Nanobody substitutions against a Helicobacter DUF493 protein

The nanobody covered a surface made of one helix, the neighbouring strands and a loop on a DUF493 domain-containing protein from an unclassified Helicobacter. Every structure and effect described here was computed, with outcomes reflecting how a model judged the interface, and nothing was measured.

Target sequence: MNDEKKIEYPCVWEYKIFTSDKDYVLKEIANLSSEIKILSSDRQSKNGKYTVIDTSLHVENEEERNSMFTKLRSLKEVHLVI

Starting nanobody: QVQLQESGGGLVQAGGSLRLSCAVSGSFLSYSQVDWYRQAPGKQRELVASLNSDGGTAYADSVKGRFTITRDNAKNTVYLQMNSLKPEDTAVYYCHAVIIIDLEELDPDDYWGQGTQVTVSS

A model of the two together, with the target as the first chain:
């Protein structure tokens, strides 16, 4: 069941980014935004197929949250953003 | 175990609307992502719309404002509402799901539907 929970803004939102090319994606994140923070870039999925990059961003509203989701999801070499 | 079945494609005149459906059989999890991709002849498959379990959406620039991705949890179905259709939207549309069963393992599994043809005539 996917519940639609109310999110209080402003807040710090976290994105998990799954990639098989960490160095490329980290470079692209830096080009996209000076405000997003990299919390971790050395976590791996258990099967080793993906690096999971943990990030955070201060967002003022849902539009900002969705705008960054859109940018991250659209990067080459990004398989999943959750 | 998870299967995706697209429906709702067809022939429509420019300016018209269609709603595509992607029925998801099997389990659905809060950590899933459902996407619509499309592929026109001779072109690479491209992302059209994405919906994650937190309600985040993403749209290709070419469809923003015209297409809307939604889900109906009671029916285990994700929709793509396509309005103001253009001949350039002609393509096979594919449903794609990414499911993570165990968040501590972080091992995504990918599922693809067979595709449904959308043809927009001028």
């Amino acid at each position: 069941m996917n519940d639609e929970k109310k999110i209080e803004y402003p807040c710090v939102w976290e994105y998990k980014i799954f990639t098989s090319d960490k160095d490329y994606v980290l470079k692209e994140i830096a080009n996209l935004s000076s405000e997003i923070k990299i919390l971790s870039s050395d976590r791996q999925s258990k099967n080793g197929k993906y690096t999971v990059i943990d990030t955070s961003l201060h967002v003022e509203n849902e539009e900002e949250r969705n705008s960054m989701f859109t940018k991250l999801r659209s990067l080459k070499e990004v398989h999943l953003v959750i | 175990q998870v299967q995706l079945q697209e429906s709702g494609g067809g022939l429509v005149q420019a300016g018209g609307s269609l709603r595509l459906s992607c029925a998801v059989s099997g389990s659905f999890l809060s950590y899933s992502q459902v996407d619509w991709y499309r592929q026109a002849p001779g072109k690479q498959r491209e992302l059209v719309a994405s919906l994650n379990s937190d309600g985040g959406t993403a749209y290709a620039d070419s469809v923003k404002g015209r297409f809307t991705i939604t889900r109906d949890n009671a029916k285990n179905t994700v929709y793509l509402q396509m309005n103001s259709l253009k001949p350039e939207d002609t393509a096979v549309y594919y449903c794609h799901a990414v499911i993570i069963i165990d968040l501590e393992e972080l091992d995504p599994d990918d599922y693809w539907g067979q595709g449904t043809q959308v043809t927009v005539s001028s």

Numbering runs sequentially along each chain, without an antibody scheme. At the start, CDR1, CDR2 and a framework residue met the target's helix around F69, T70 and R73. CDR3 lay across the target's strand residues F18, V52 and L80 and reached its loop at K46 and N47. All substitutions were in the binder, and each design was made from and compared with the parent, meaning the best design up to that point.

1. N52L replaced a CDR2 asparagine that rested against target F69. The design ranked lower, and the model could not place it reliably. Leucine would ordinarily suit an aromatic neighbour, so the small polar amide may have had a role beyond that contact.

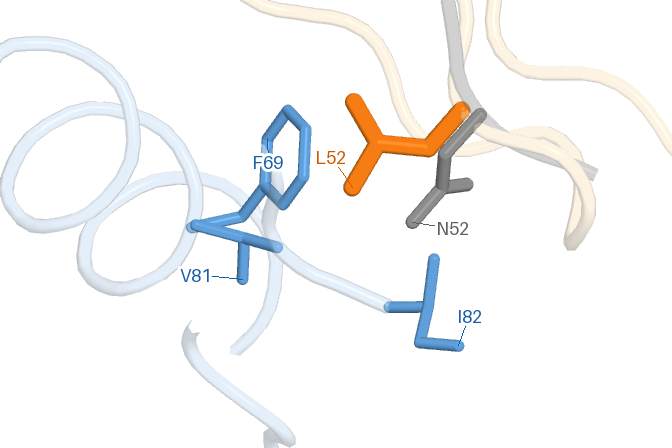
N52L overlaid on the parent's pose near target F69, V81 and I82, with the old side chain gray, the new one orange and target residues blue. These views use one predicted model apiece and draw its polar contacts as dashes; a bond that most other predictions lack is treated as absent in the text.

2. D110H changed a CDR3 aspartate that hydrogen-bonded to target H79. The substitution was predicted to be neutral and was not kept. Histidine bonded to target Y50 instead, apparently trading one polar contact for another of similar value.

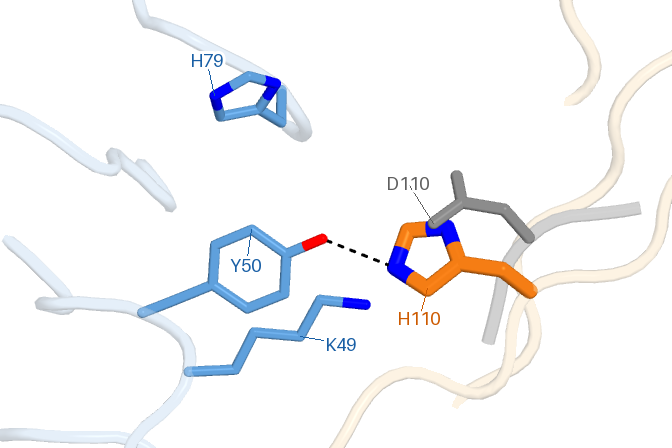
D110H with target K49, Y50 and H79.

3. N52Y and I100T altered the asparagine beside target F69 and a CDR3 isoleucine touching target F18 and L80. Predicted binding was far worse, with no dependable placement. Tyrosine may have crowded the helix, or threonine may have covered the hydrophobic strand residues poorly.

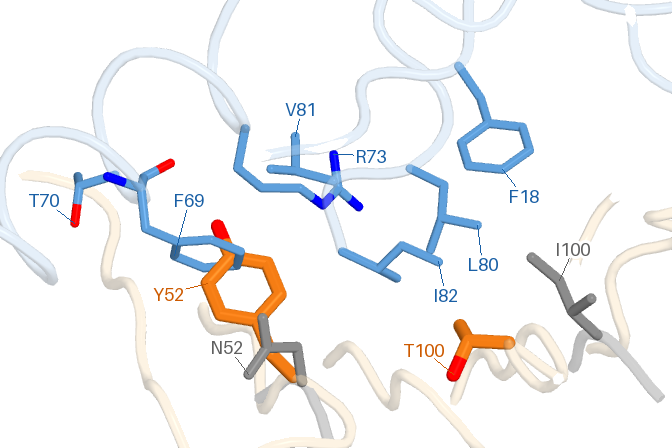
N52Y and I100T overlaid on the parent's pose, with target F18, F69 and L80.

4. A58Q and Y59T changed adjacent CDR2 residues. The alanine sat against target T70 and R73, while the tyrosine had no consistent contact. The pair ranked far lower and left the binding mode uncertain. Glutamine may have been too large so near the helix, although losing the tyrosine could also have disturbed the nanobody itself.

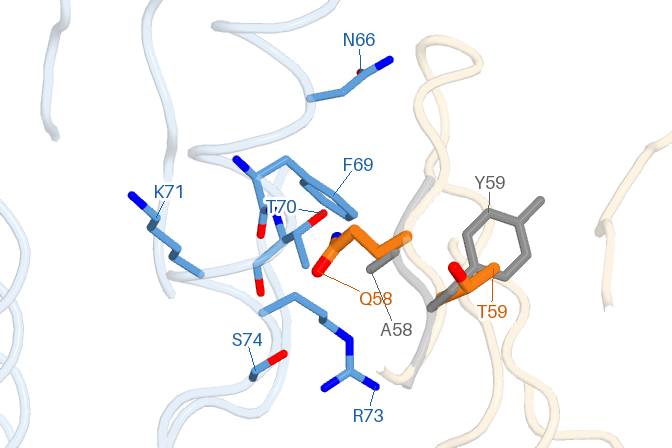
A58Q and Y59T overlaid on the parent's pose, with target F69, T70 and R73.

5. I100L exchanged the isoleucine on target F18 and L80 for its isomer. This design was predicted to bind better and became the parent. Leucine kept only the F18 contact, so added contacts did not explain the gain. Its different branching perhaps fitted the aromatic ring more comfortably.

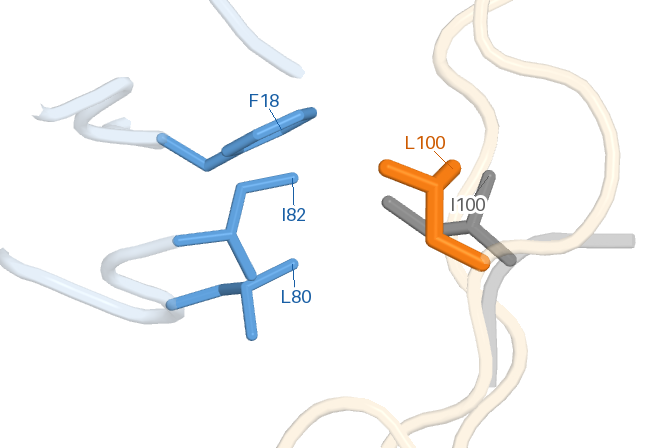
I100L with target F18, L80 and I82.

6. E105D shortened a CDR3 glutamate that lay against target K46, forming a salt bridge and a backbone-to-backbone hydrogen bond. The ranking was about the same, and the parent stayed. Aspartate preserved all these interactions, suggesting that the extra length was dispensable.

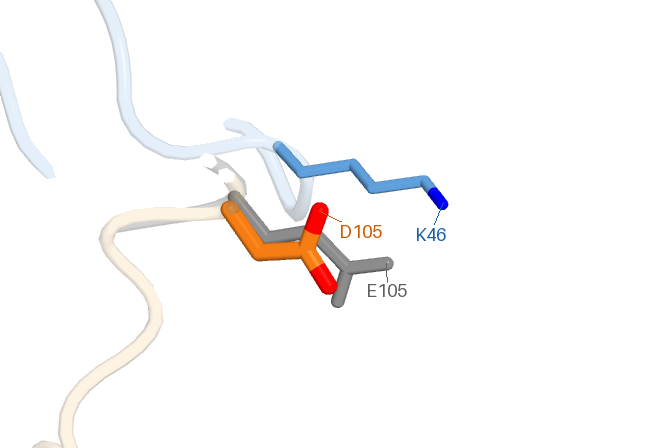
E105D with target K46.

7. S53W and V98L enlarged a CDR2 serine that grazed target M1 and a CDR3 valine touching target L80. Together they were predicted to be deleterious. Tryptophan reached target I82, leucine stayed on L80, and binder Q33 and N52 gained hydrogen bonds to the target's V81 backbone. However, binder E105 lost its hold on target K46, so the added bulk may have shifted CDR3 away from the loop.

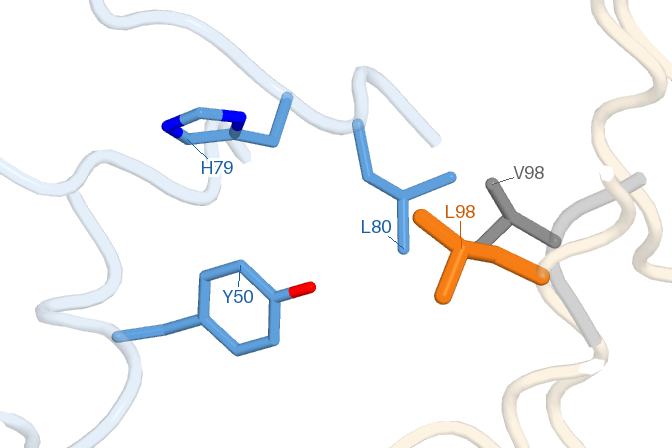
V98L with target Y50, H79 and L80.

8. E105D and D110H were combined, changing the residues that bonded to target K46 and H79. The combination ranked higher, and both were carried forward. D105 kept its backbone bond and packing with K46 but lost the salt bridge, while H110 bonded to target Y50. Binder Y31 gained contact with target I82, binder Y37 bonded to target R73, and binder Q33 switched a hydrogen bond from R73 to the target's V81 backbone. Each substitution had been neutral alone, so the benefit may have come from a small resettling of the whole interface.

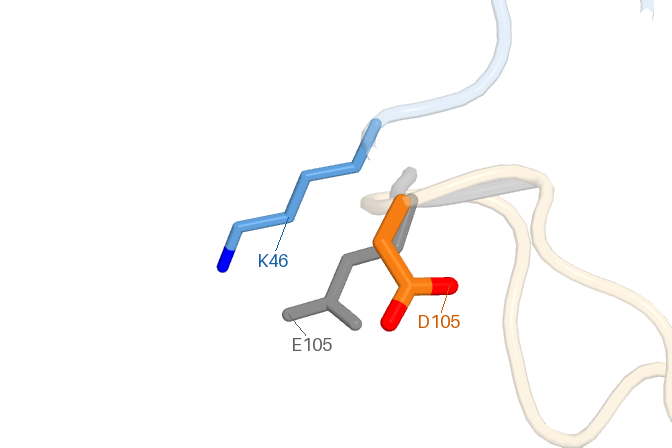
E105D with target K46.

9. Y31M replaced the CDR1 tyrosine that now leaned on target I82. Predicted binding was worse. Methionine found no lasting contact, and although binder L100 reached I82, binder Q33, N52 and T57 lost hydrogen bonds to target V81 or N66. The rigid ring may have steadied this edge of the interface better than a flexible chain.

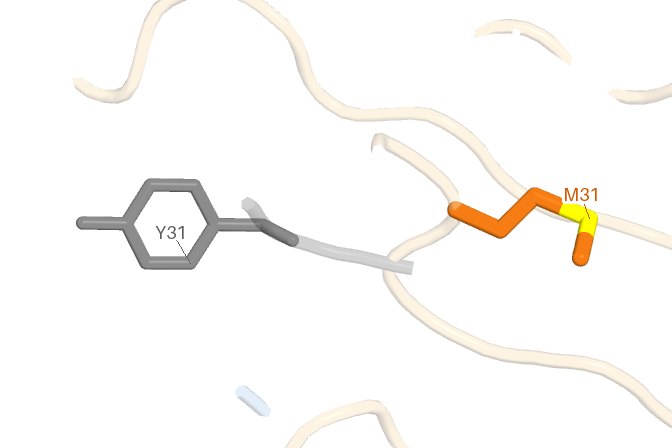
Y31M with the old binder overlaid on the new pose and no target residue near enough to draw.

10. V98Q and L106F changed the valine on target L80 and a CDR3 leucine nestled among target F18, R43, S45 and V52. The design ranked far lower and could not be docked convincingly. A polar amide beside L80 or an oversized ring at position 106 could each have been responsible.

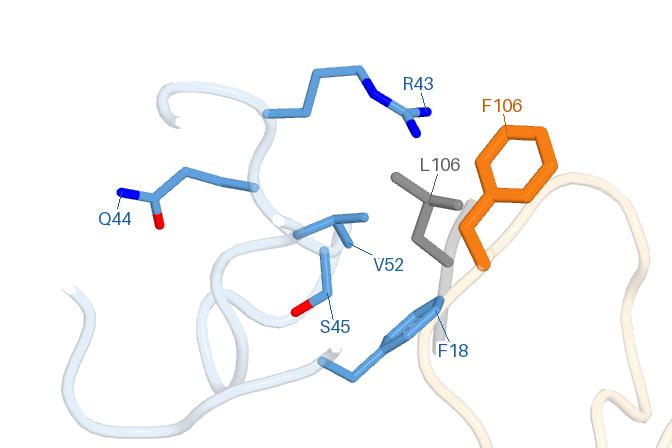
L106F overlaid on the parent's pose, with target F18, R43, S45 and V52.

11. S50D and L106Q replaced a CDR2 serine that touched and hydrogen-bonded to target R73, along with the same leucine beside target F18 and V52. The pair was predicted to be strongly deleterious and yielded no trustworthy complex. Aspartate might seem a good partner for arginine, but binder D35 already paired with R73, and a second acid may have been unwelcome. Glutamine also made a hydrophobic contact more polar.

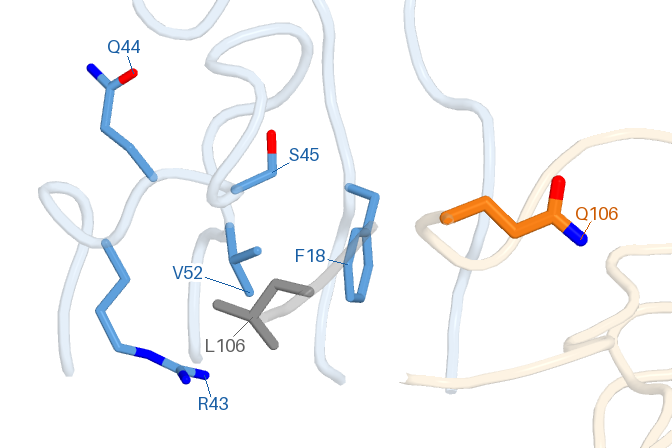
L106Q overlaid on the parent's pose, with target F18, R43, S45 and V52.

12. G56L and T57K changed a CDR2 glycine that only brushed target R65, N66 and F69, and a threonine whose backbone bonded to target N66 and T70. The design was predicted to bind better and became the parent. Leucine packed against all three of the glycine's neighbours, lysine kept the backbone bonds, and binder Q33 regained its bond to target R73. Filling the space beside the helix was a plausible cause, though neither substitution was tested alone.

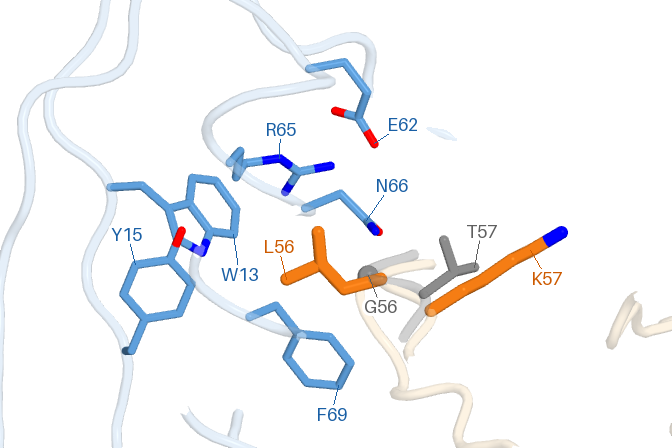
G56L and T57K with target R65, N66 and F69.

13. S32R and D35I replaced a CDR1 serine touching target L80 and the aspartate that formed a salt bridge with target R73. This design ranked far lower, with its position on the target unresolved. It removed R73's charge partner and put a long cation beside a hydrophobic residue, either of which could have been costly.

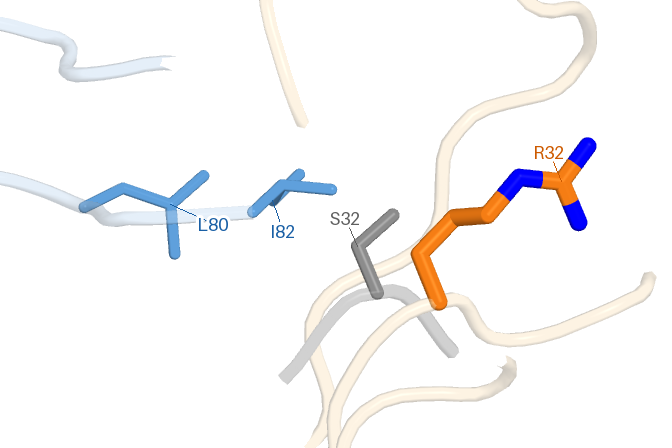
S32R with target L80 and I82.

14. L106Q and D107H changed the leucine against target F18, R43, S45 and V52 and an aspartate that hydrogen-bonded to target S45, K46 and N47. The model predicted worse binding. Glutamine kept the leucine's contacts except R43. Histidine touched target Y50 but retained a bond only to N47. Binder H110 gained a bond to target H79, while contacts with target T70 and R73 thinned. A looser grip on the loop may have unsettled the helix side too.

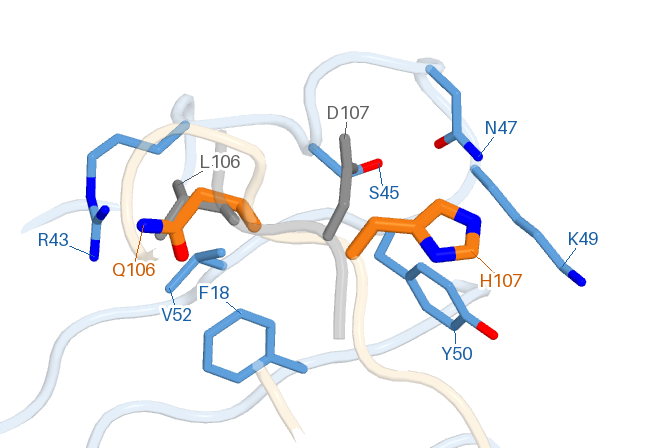
L106Q and D107H with target F18, S45, N47, Y50 and V52.

15. Q33L and S50Y altered two hydrogen-bond partners of target R73. The CDR1 glutamine also touched target L80 and bonded to the target's backbone at H79 and V81. Predicted binding was much worse, and no reliable arrangement emerged. Leucine could not supply those side-chain bonds, and tyrosine may not have fitted the serine's space.

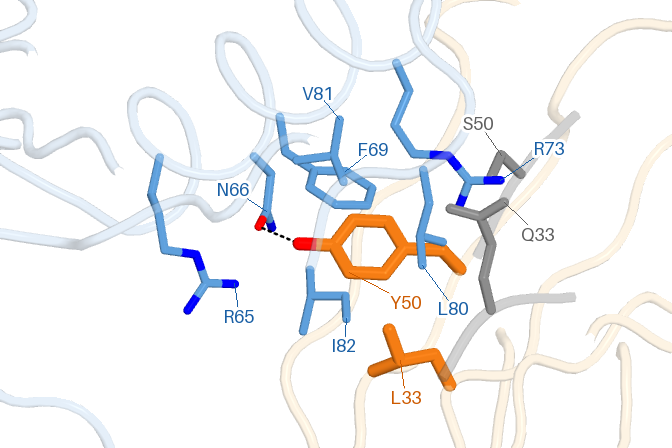
Q33L and S50Y overlaid on the parent's pose, with target R73, L80 and V81.

16. L56F and D105Y put aromatic rings in place of the leucine on target R65, N66 and F69 and the aspartate on target K46. The pair ranked far lower. Tyrosine preserved the K46 contacts, while phenylalanine exchanged N66 for target E62. Binder D54 left target W13 and formed a salt bridge with R65, and binder Q33 and N52 lost their bonds to target V81. The ring at 56 may have displaced CDR2, but its effect was not isolated.

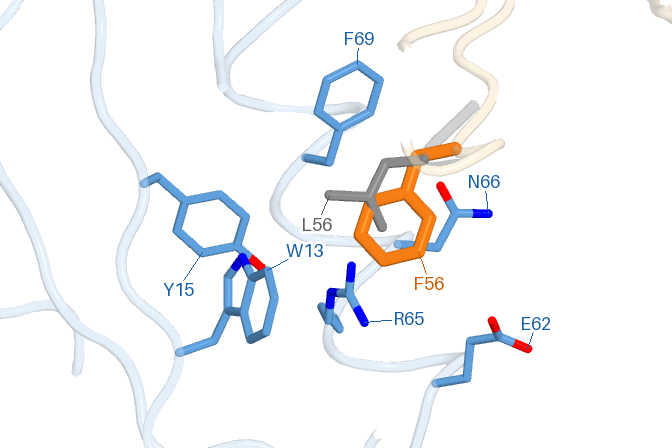
L56F with target W13, E62, R65, N66 and F69.

17. L56V and L106T shortened the leucines on the target's helix and beside its F18 and V52. They were predicted to be strongly deleterious. Valine kept the helix contacts and added target W13, but threonine lost the leucine's contacts and merely skimmed target K46. Hydrogen bonds to target T70 and R73 also disappeared. The vacated site at 106 seemed the likelier cause, though valine could have contributed.

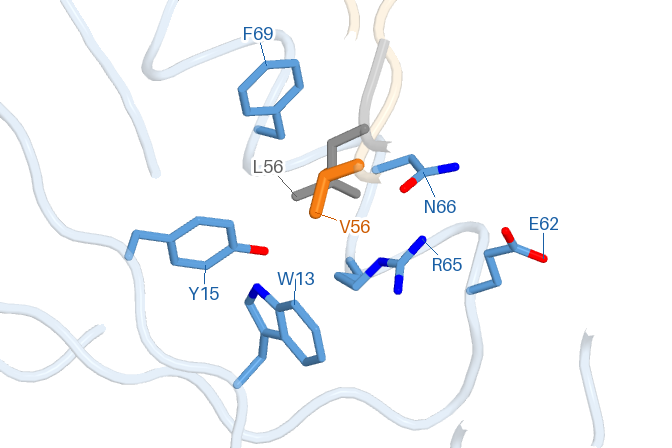
L56V with target W13, R65, N66 and F69.

Design 12 was the best overall, carrying G56L, T57K, I100L, E105D and D110H. It ranked far higher than the starting nanobody, and its interface was predicted with confidence.

Final nanobody: QVQLQESGGGLVQAGGSLRLSCAVSGSFLSYSQVDWYRQAPGKQRELVASLNSDGLKAYADSVKGRFTITRDNAKNTVYLQMNSLKPEDTAVYYCHAVILIDLEDLDPDHYWGQGTQVTVSS

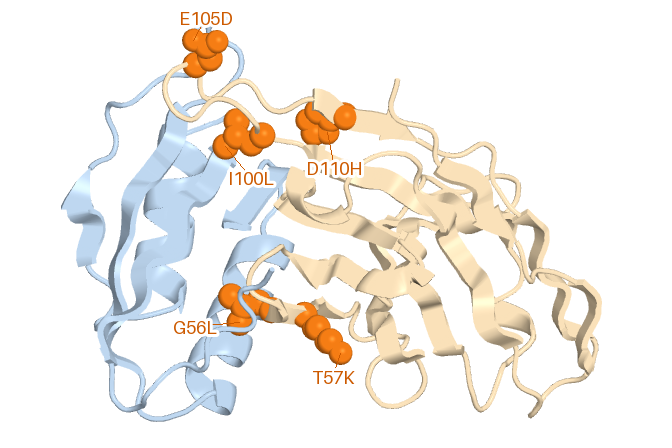
The whole final complex, with the target pale blue, the binder pale orange and side chains that differ from the start as orange spheres.

On the target's helix, the predictions favored surrounding R73 with polar partners from binder Q33, D35, Y37 and S50. They also favored small A58 close to the helix, N52 beside target F69, and leucine at 56 against target R65, N66 and F69. On the strands, they favored aliphatic side chains, with binder V98 on target L80 and leucines at 100 and 106 on target F18. The target's loop was held by binder D107 and the backbone of residue 105, where a salt bridge appeared optional. Aspartate at 105 and histidine at 110 helped only together.

The predictions disfavored replacing Y31 with methionine or N52 with leucine. Designs also ranked lower whenever they replaced L106, put an aromatic ring at 50, 52, 53 or 56, or changed Q33 or D35. Those warnings came from paired substitutions, so they are less certain for any single position.